Designing a minibinder against pyrroline-5-carboxylate reductase

An isoleucine, flanked in sequence by a glutamate and a tryptophan, sits on a helix of pyrroline-5-carboxylate reductase from Rhodobacterales. This helical region is the target of a 92-residue minibinder. Nothing here is measured: all structures and binding effects are computational predictions.

Target sequence: MTLVADDLAQQALEIWEVTRDDDIFDQVTKIIGTSSQTLEEAFKTAVRVRRAEKRAREMLAEEKAKLGKG

Starting binder: SGPREIAEEIIRRLEGIIRFLKKIAAELAQGGDDSAAGRLIRKLALRSVKKALKKLVKLYKKAAKEGGVPKKFLRKIKRLIKQAKRALKKVQ

Co-folded model of the target and the binder:
Amino acid sequence: MTLVADDLAQQALEIWEVTRDDDIFDQVTKIIGTSSQTLEEAFKTAVRVRRAEKRAREMLAEEKAKLGKG
Amino acid sequence: SGPREIAEEIIRRLEGIIRFLKKIAAELAQGGDDSAAGRLIRKLALRSVKKALKKLVKLYKKAAKEGGVPKKFLRKIKRLIKQAKRALKKVQ
């Protein structure tokens, strides 16, 4: 369950990186939610975690760049 | 952000779209994911990319009209739009 949800989250995020449109997450959630509430929740969690990680990495990279310019 | 930075962003996004569509084309040439789920995810991806491309075309036209973008960037964006449209057609 977790591996499948994480794989779907990776694919959804790859699409989002290209389009910058959050609609892909809603569409995948809707589709899998008609069949499996457990998979739906795992997908939502995987997306949240990966987006948080990406934002944290971006913030750290920005801080490192500021220190290098100092 | 200045007009040049906007043009550079358009270029980056178009290049990303082209790479993504070429990846899909390569996967399809190798048989692709022919499951119902795989076909559905691909359909959603292509719909989303088409929408993003339309928005980028509108942004390019606005930037070209307002001025301040070097001609070389405008020519590159025009070429990348053509490439992206061709790549999208190939996988639809």

Initially, the binder's first helix lies against target E14, I15 and V18, while its second reaches target I15, Q27 and I31. All substitutions are made in the binder, each time on the best design so far.

Q: True or false: A29E is predicted to cost the binder some binding.

A: False; predicted binding is retained. Neither alanine nor glutamate at this first-helix position holds a contact with the target. The starting design stays.

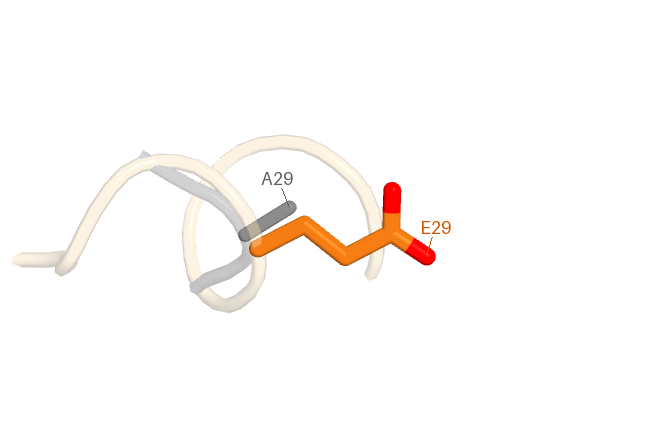
A29E, with no target residue near enough to draw; close-ups show old side chains in gray, new ones in orange and target residues in blue. Throughout, dashed lines are the polar contacts of just the one model drawn; the text counts only contacts that most of the models share.

Q: Where does A45Y land relative to the best design so far?

A: Far above it in predicted binding. On the second helix, alanine touches only target I15. Tyrosine packs against target Q11, I15, I24 and V28 and hydrogen-bonds to Q11 and the L8 backbone. The binder shifts, bringing its I41 onto target I31 but losing the salt bridge from its K51 to target D21. The ring probably fills space that alanine leaves empty. A45Y is carried forward.

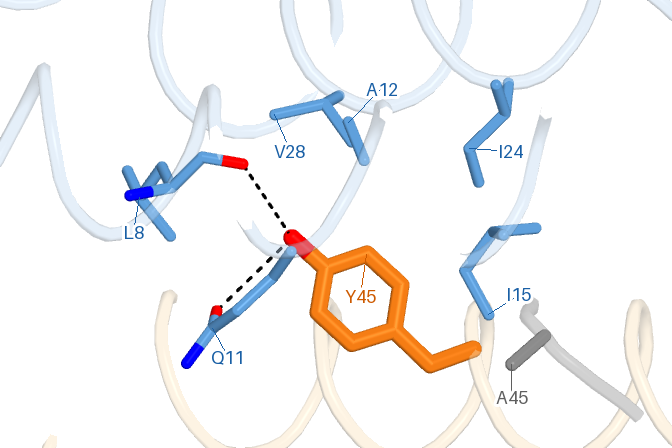
A45Y with target L8, Q11, I15, I24 and V28.

Q: Is predicted binding enhanced by R13E+A37D+L40F?

A: No, it is greatly diminished, and no reliable complex emerges. Beforehand, binder R13 rests on target V18, while binder A37 and L40 lie by target I31. New carboxylates beside these nonpolar residues may be costly, as may the bulkier ring, but their effects cannot be separated.

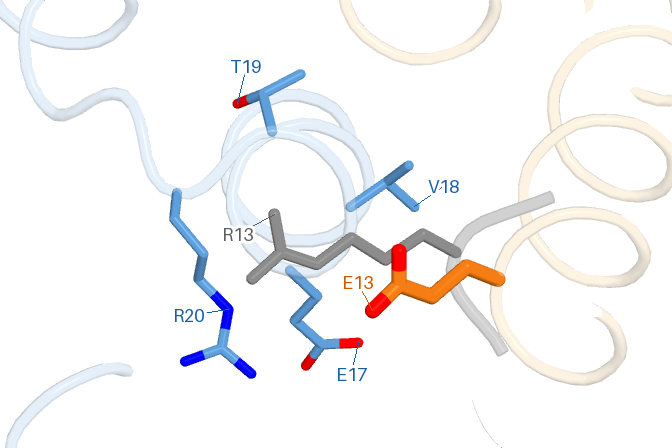
R13E with target V18, T19 and R20.

Q: Determine whether A37L retains, exceeds or falls short of the predicted binding of the best design so far.

A: It retains it. Alanine only grazes target I31, whereas leucine packs against I31 and I32. However, binder I41 loses its own contact with target I31, so gain and loss may cancel. A37 stays.

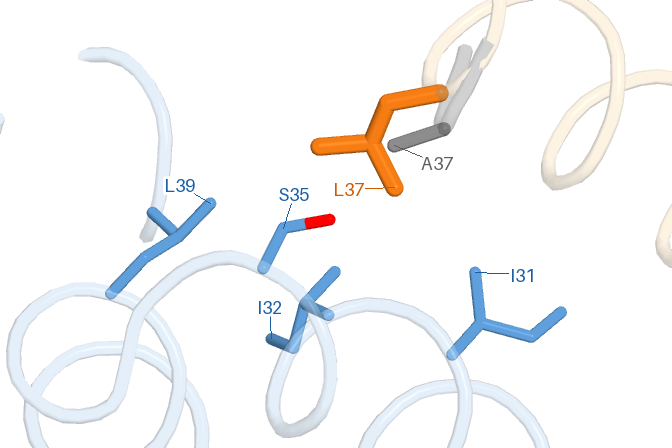
A37L with target I31 and I32.

Q: True or false: E8R+R13K+L40M would weaken the computed binding.

A: False; it gains binding in the prediction. Binder position 8 stays out of contact. Binder K13 keeps arginine's packing on target V18 without the close approach to the like-charged target R20. Binder M40 takes over leucine's contact with target I31, and binder Y45 adds target A12. Reduced repulsion may help, though no single substitution can be credited. All three are carried forward.

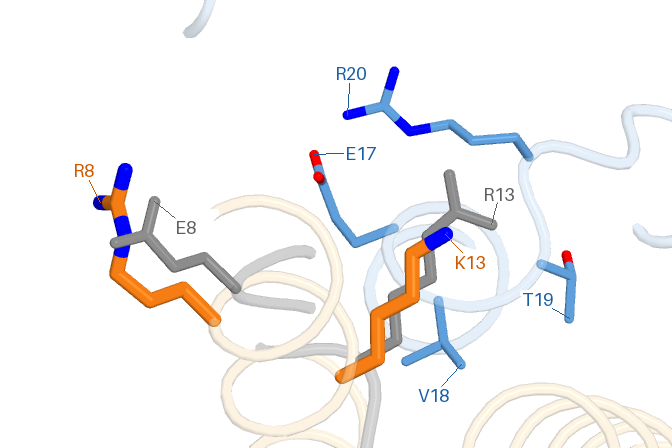
R13K and E8R with target V18 and R20.

Q: Where does G38S fall against the best design so far?

A: Below it in predicted binding. Glycine on the second helix brushes target L3, while serine makes no lasting contact. So small a change does not clearly explain the loss. G38 stays.

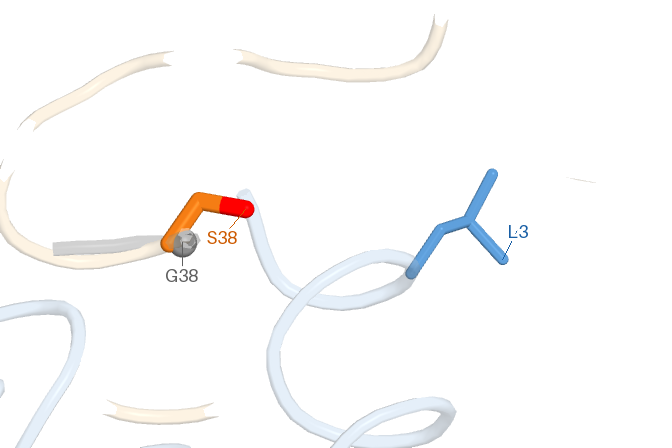
G38S with target L3.

Q: Does Y45A enhance the modelled binding?

A: No, it diminishes it sharply. Alanine keeps only target I15, giving up tyrosine's wider packing and its hydrogen bond to target L8. The binder shifts and recovers some starting contacts, including the salt bridge to target D21, but these apparently cannot replace the ring.

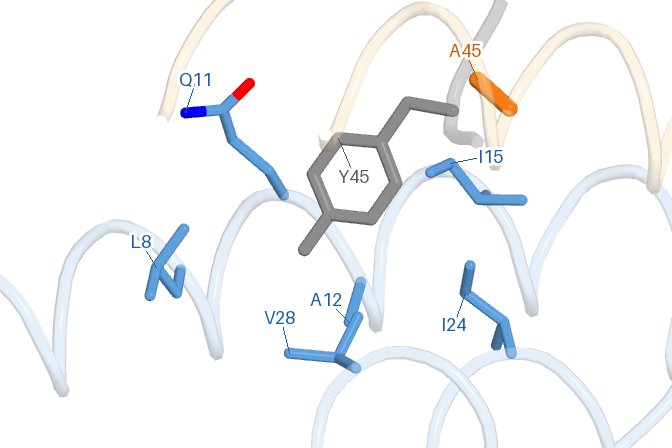
Y45A with target L8, I15, I24 and V28.

Q: Determine whether F20D matches, exceeds or falls short of the best design so far.

A: It falls far short in predicted binding, with no dependable placement on the target. The first-helix phenylalanine covers target Q11, E14 and I15. Aspartate probably both strips away that cover and brings negative charge near target E14.

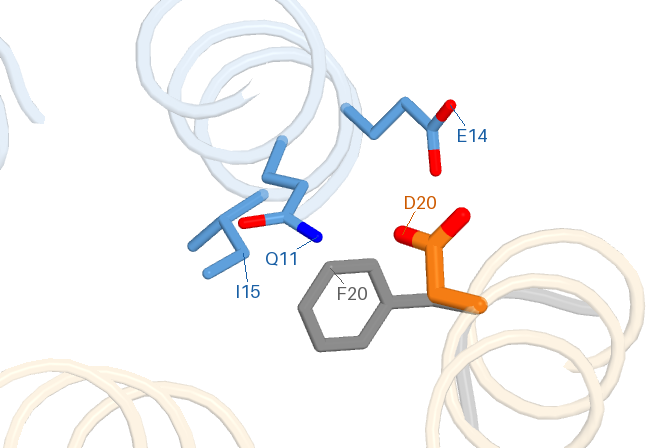
F20D laid onto the earlier pose, with target Q11, E14 and I15.

Q: True or false: E27D is expected to cost some binding.

A: False; expected binding is retained. The first-helix glutamate hydrogen-bonds to target Q11, while the shorter aspartate touches target M1 instead. That hydrogen bond seems dispensable, but with no gain, binder E27 stays.

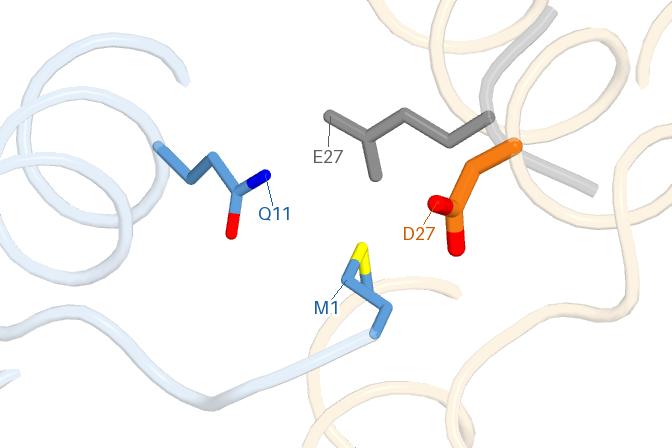
E27D with target M1 and Q11.

Q: Where does V49E land relative to the best design so far?

A: Far below it in predicted binding, without a convincing complex. The second-helix valine only lightly touches target I15, yet glutamate there would probably bury a charge against a nonpolar surface.

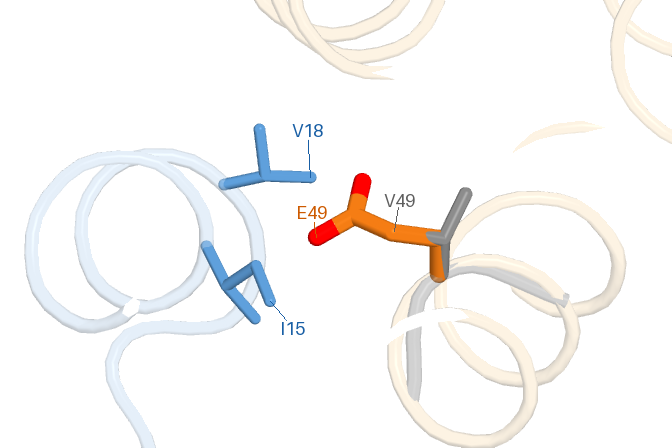
V49E laid onto the earlier pose, with target I15 and V18.

Q: Is computed binding enhanced by E27L+L44V+S48M?

A: No, it is diminished. Binder L27 cannot make glutamate's hydrogen bond to target Q11. Binder L44 spans target I24, Q27, V28 and I31, but valine reaches only Q27. Binder M48 packs against target D23, I24 and Q27, where serine makes only glancing contacts. The shortening at 44 may outweigh that addition, though it is not tested alone.

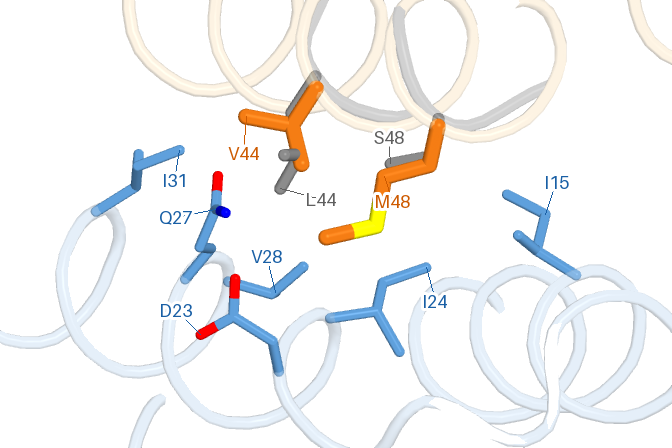
L44V and S48M with target I24, Q27, V28 and I31.

Q: Determine whether Y45L keeps, exceeds or falls short of the predicted binding of the best design so far.

A: It falls far short, and the binder finds no trustworthy position. Leucine lacks both the hydroxyl that reaches the target L8 backbone and the flat ring lying among target I15, I24 and V28. Nonpolar character alone appears insufficient.

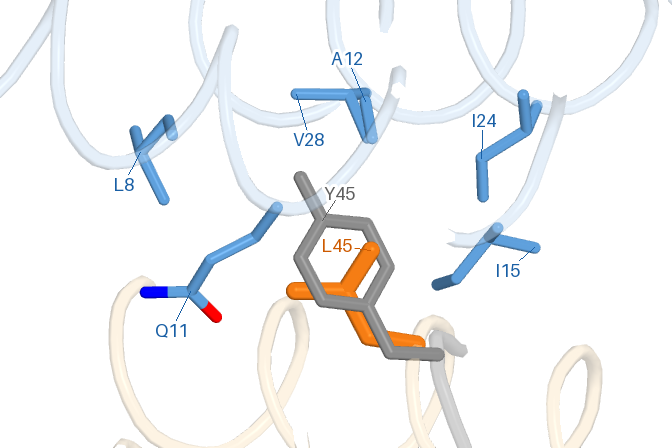
Y45L with target L8, I15, I24 and V28.

Q: True or false: Y45F would lose some modelled binding.

A: True, modelled binding is lost, though less than with alanine or leucine. Phenylalanine packs against the same target residues as tyrosine but cannot hydrogen-bond to the target L8 backbone. This suggests that the ring supplies much of the benefit and the hydroxyl adds more. Y45 stays.

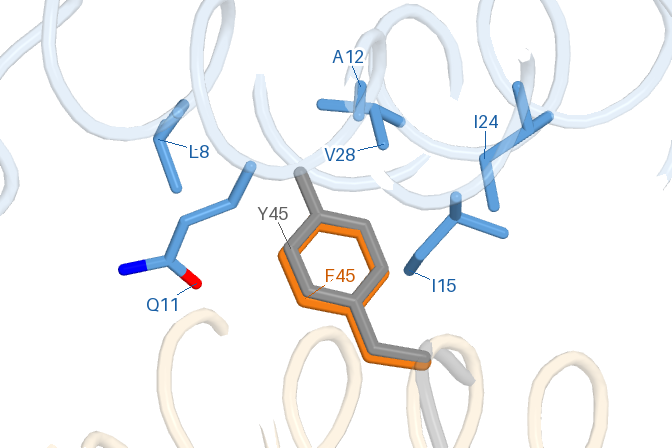
Y45F with target L8, I15, I24 and V28.

Q: Where does K23F stand against the best design so far?

A: Far below it in predicted binding, with no reliable arrangement of the two chains. The first-helix lysine forms a salt bridge with target E14. Phenylalanine cannot, and may also crowd this polar patch.

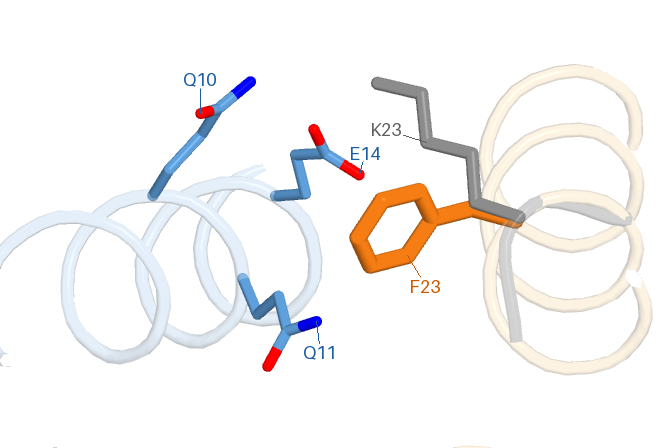
K23F laid onto the earlier pose, with target Q10, Q11 and E14.

Q: Is expected binding enhanced by K13M+I24L+L44V?

A: No, it is greatly diminished, and no credible complex forms. Beforehand, binder K13 rests on target V18, binder I24 grazes target Q11, and binder L44 packs broadly on the helix bearing target V28. Both designs containing L44V do worse, which makes it a suspect without isolating it.

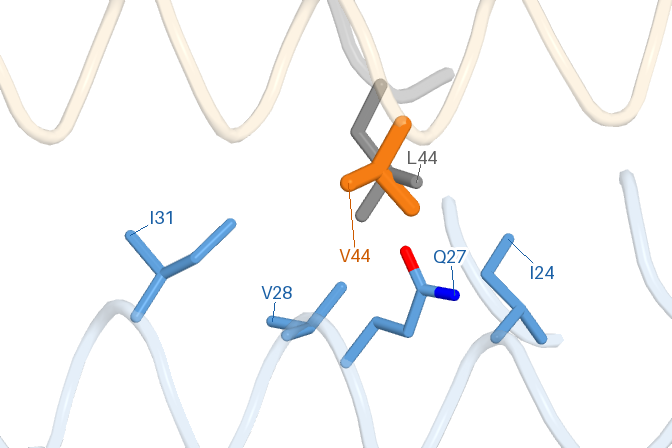
L44V with target I24, Q27, V28 and I31.

Q: Determine whether K23R retains, exceeds or falls short of the predicted binding of the best design so far.

A: It retains it. Arginine preserves the salt bridge with target E14, and binder K13 gains a hydrogen bond to the target V18 backbone. Given the phenylalanine result, positive charge seems to be what matters here. K23 stays.

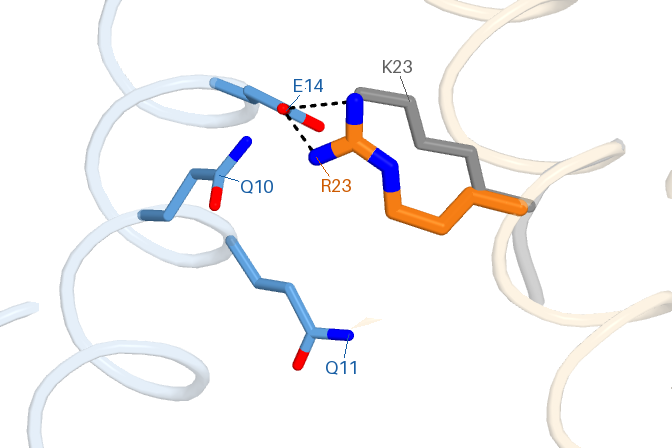
K23R with target E14.

Q: True or false: G16A is predicted to cost the binder some binding.

A: False; predicted binding improves. Glycine has no steady contact, while alanine lightly touches target V18, and binder K13 hydrogen-bonds to the V18 backbone. That bond also appears with K23R, without a gain, so alanine's greater preference for helices may be the better explanation. G16A is carried forward.

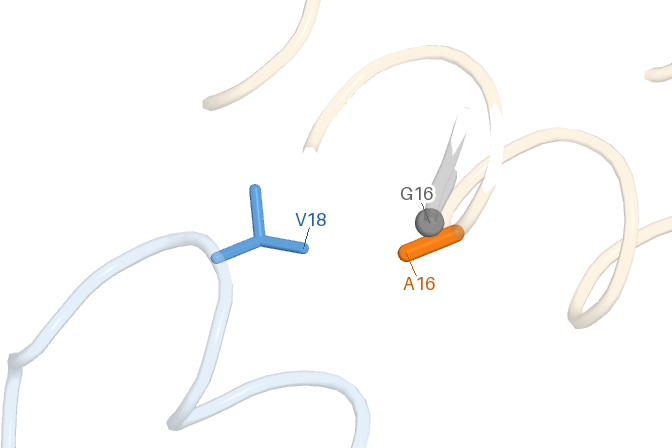
G16A with target V18.

The best design overall carries E8R+R13K+G16A+L40M+A45Y. Its predicted binding is far better than that of the start, and its interface is modelled with confidence.

Final binder: SGPREIAREIIRKLEAIIRFLKKIAAELAQGGDDSAAGRMIRKLYLRSVKKALKKLVKLYKKAAKEGGVPKKFLRKIKRLIKQAKRALKKVQ

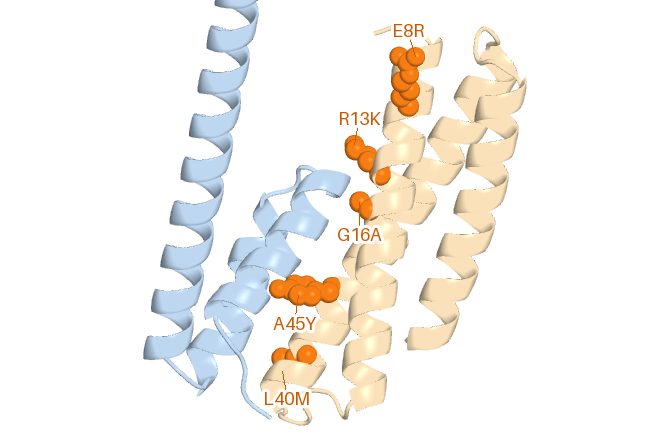
The final complex, with the target pale blue, the binder pale orange and side chains that differ from the start as orange spheres.

The predictions favor tyrosine at binder position 45, with its ring against target Q11, A12, I15, I24 and V28 and its hydroxyl at the L8 backbone. Around it, they favor phenylalanine at binder 20 and nonpolar valine at 49, both on target I15, and probably a full-length leucine at 44. Binder 23 does best with lysine or arginine facing target E14. Alanine is preferred to glycine at binder 16, while lysine at 13 and methionine at 40 are supported only as part of a group. The predictions argue against acidic side chains at binder 20 or 49, smaller side chains at 45, serine at 38, and giving up the positive charge at 23.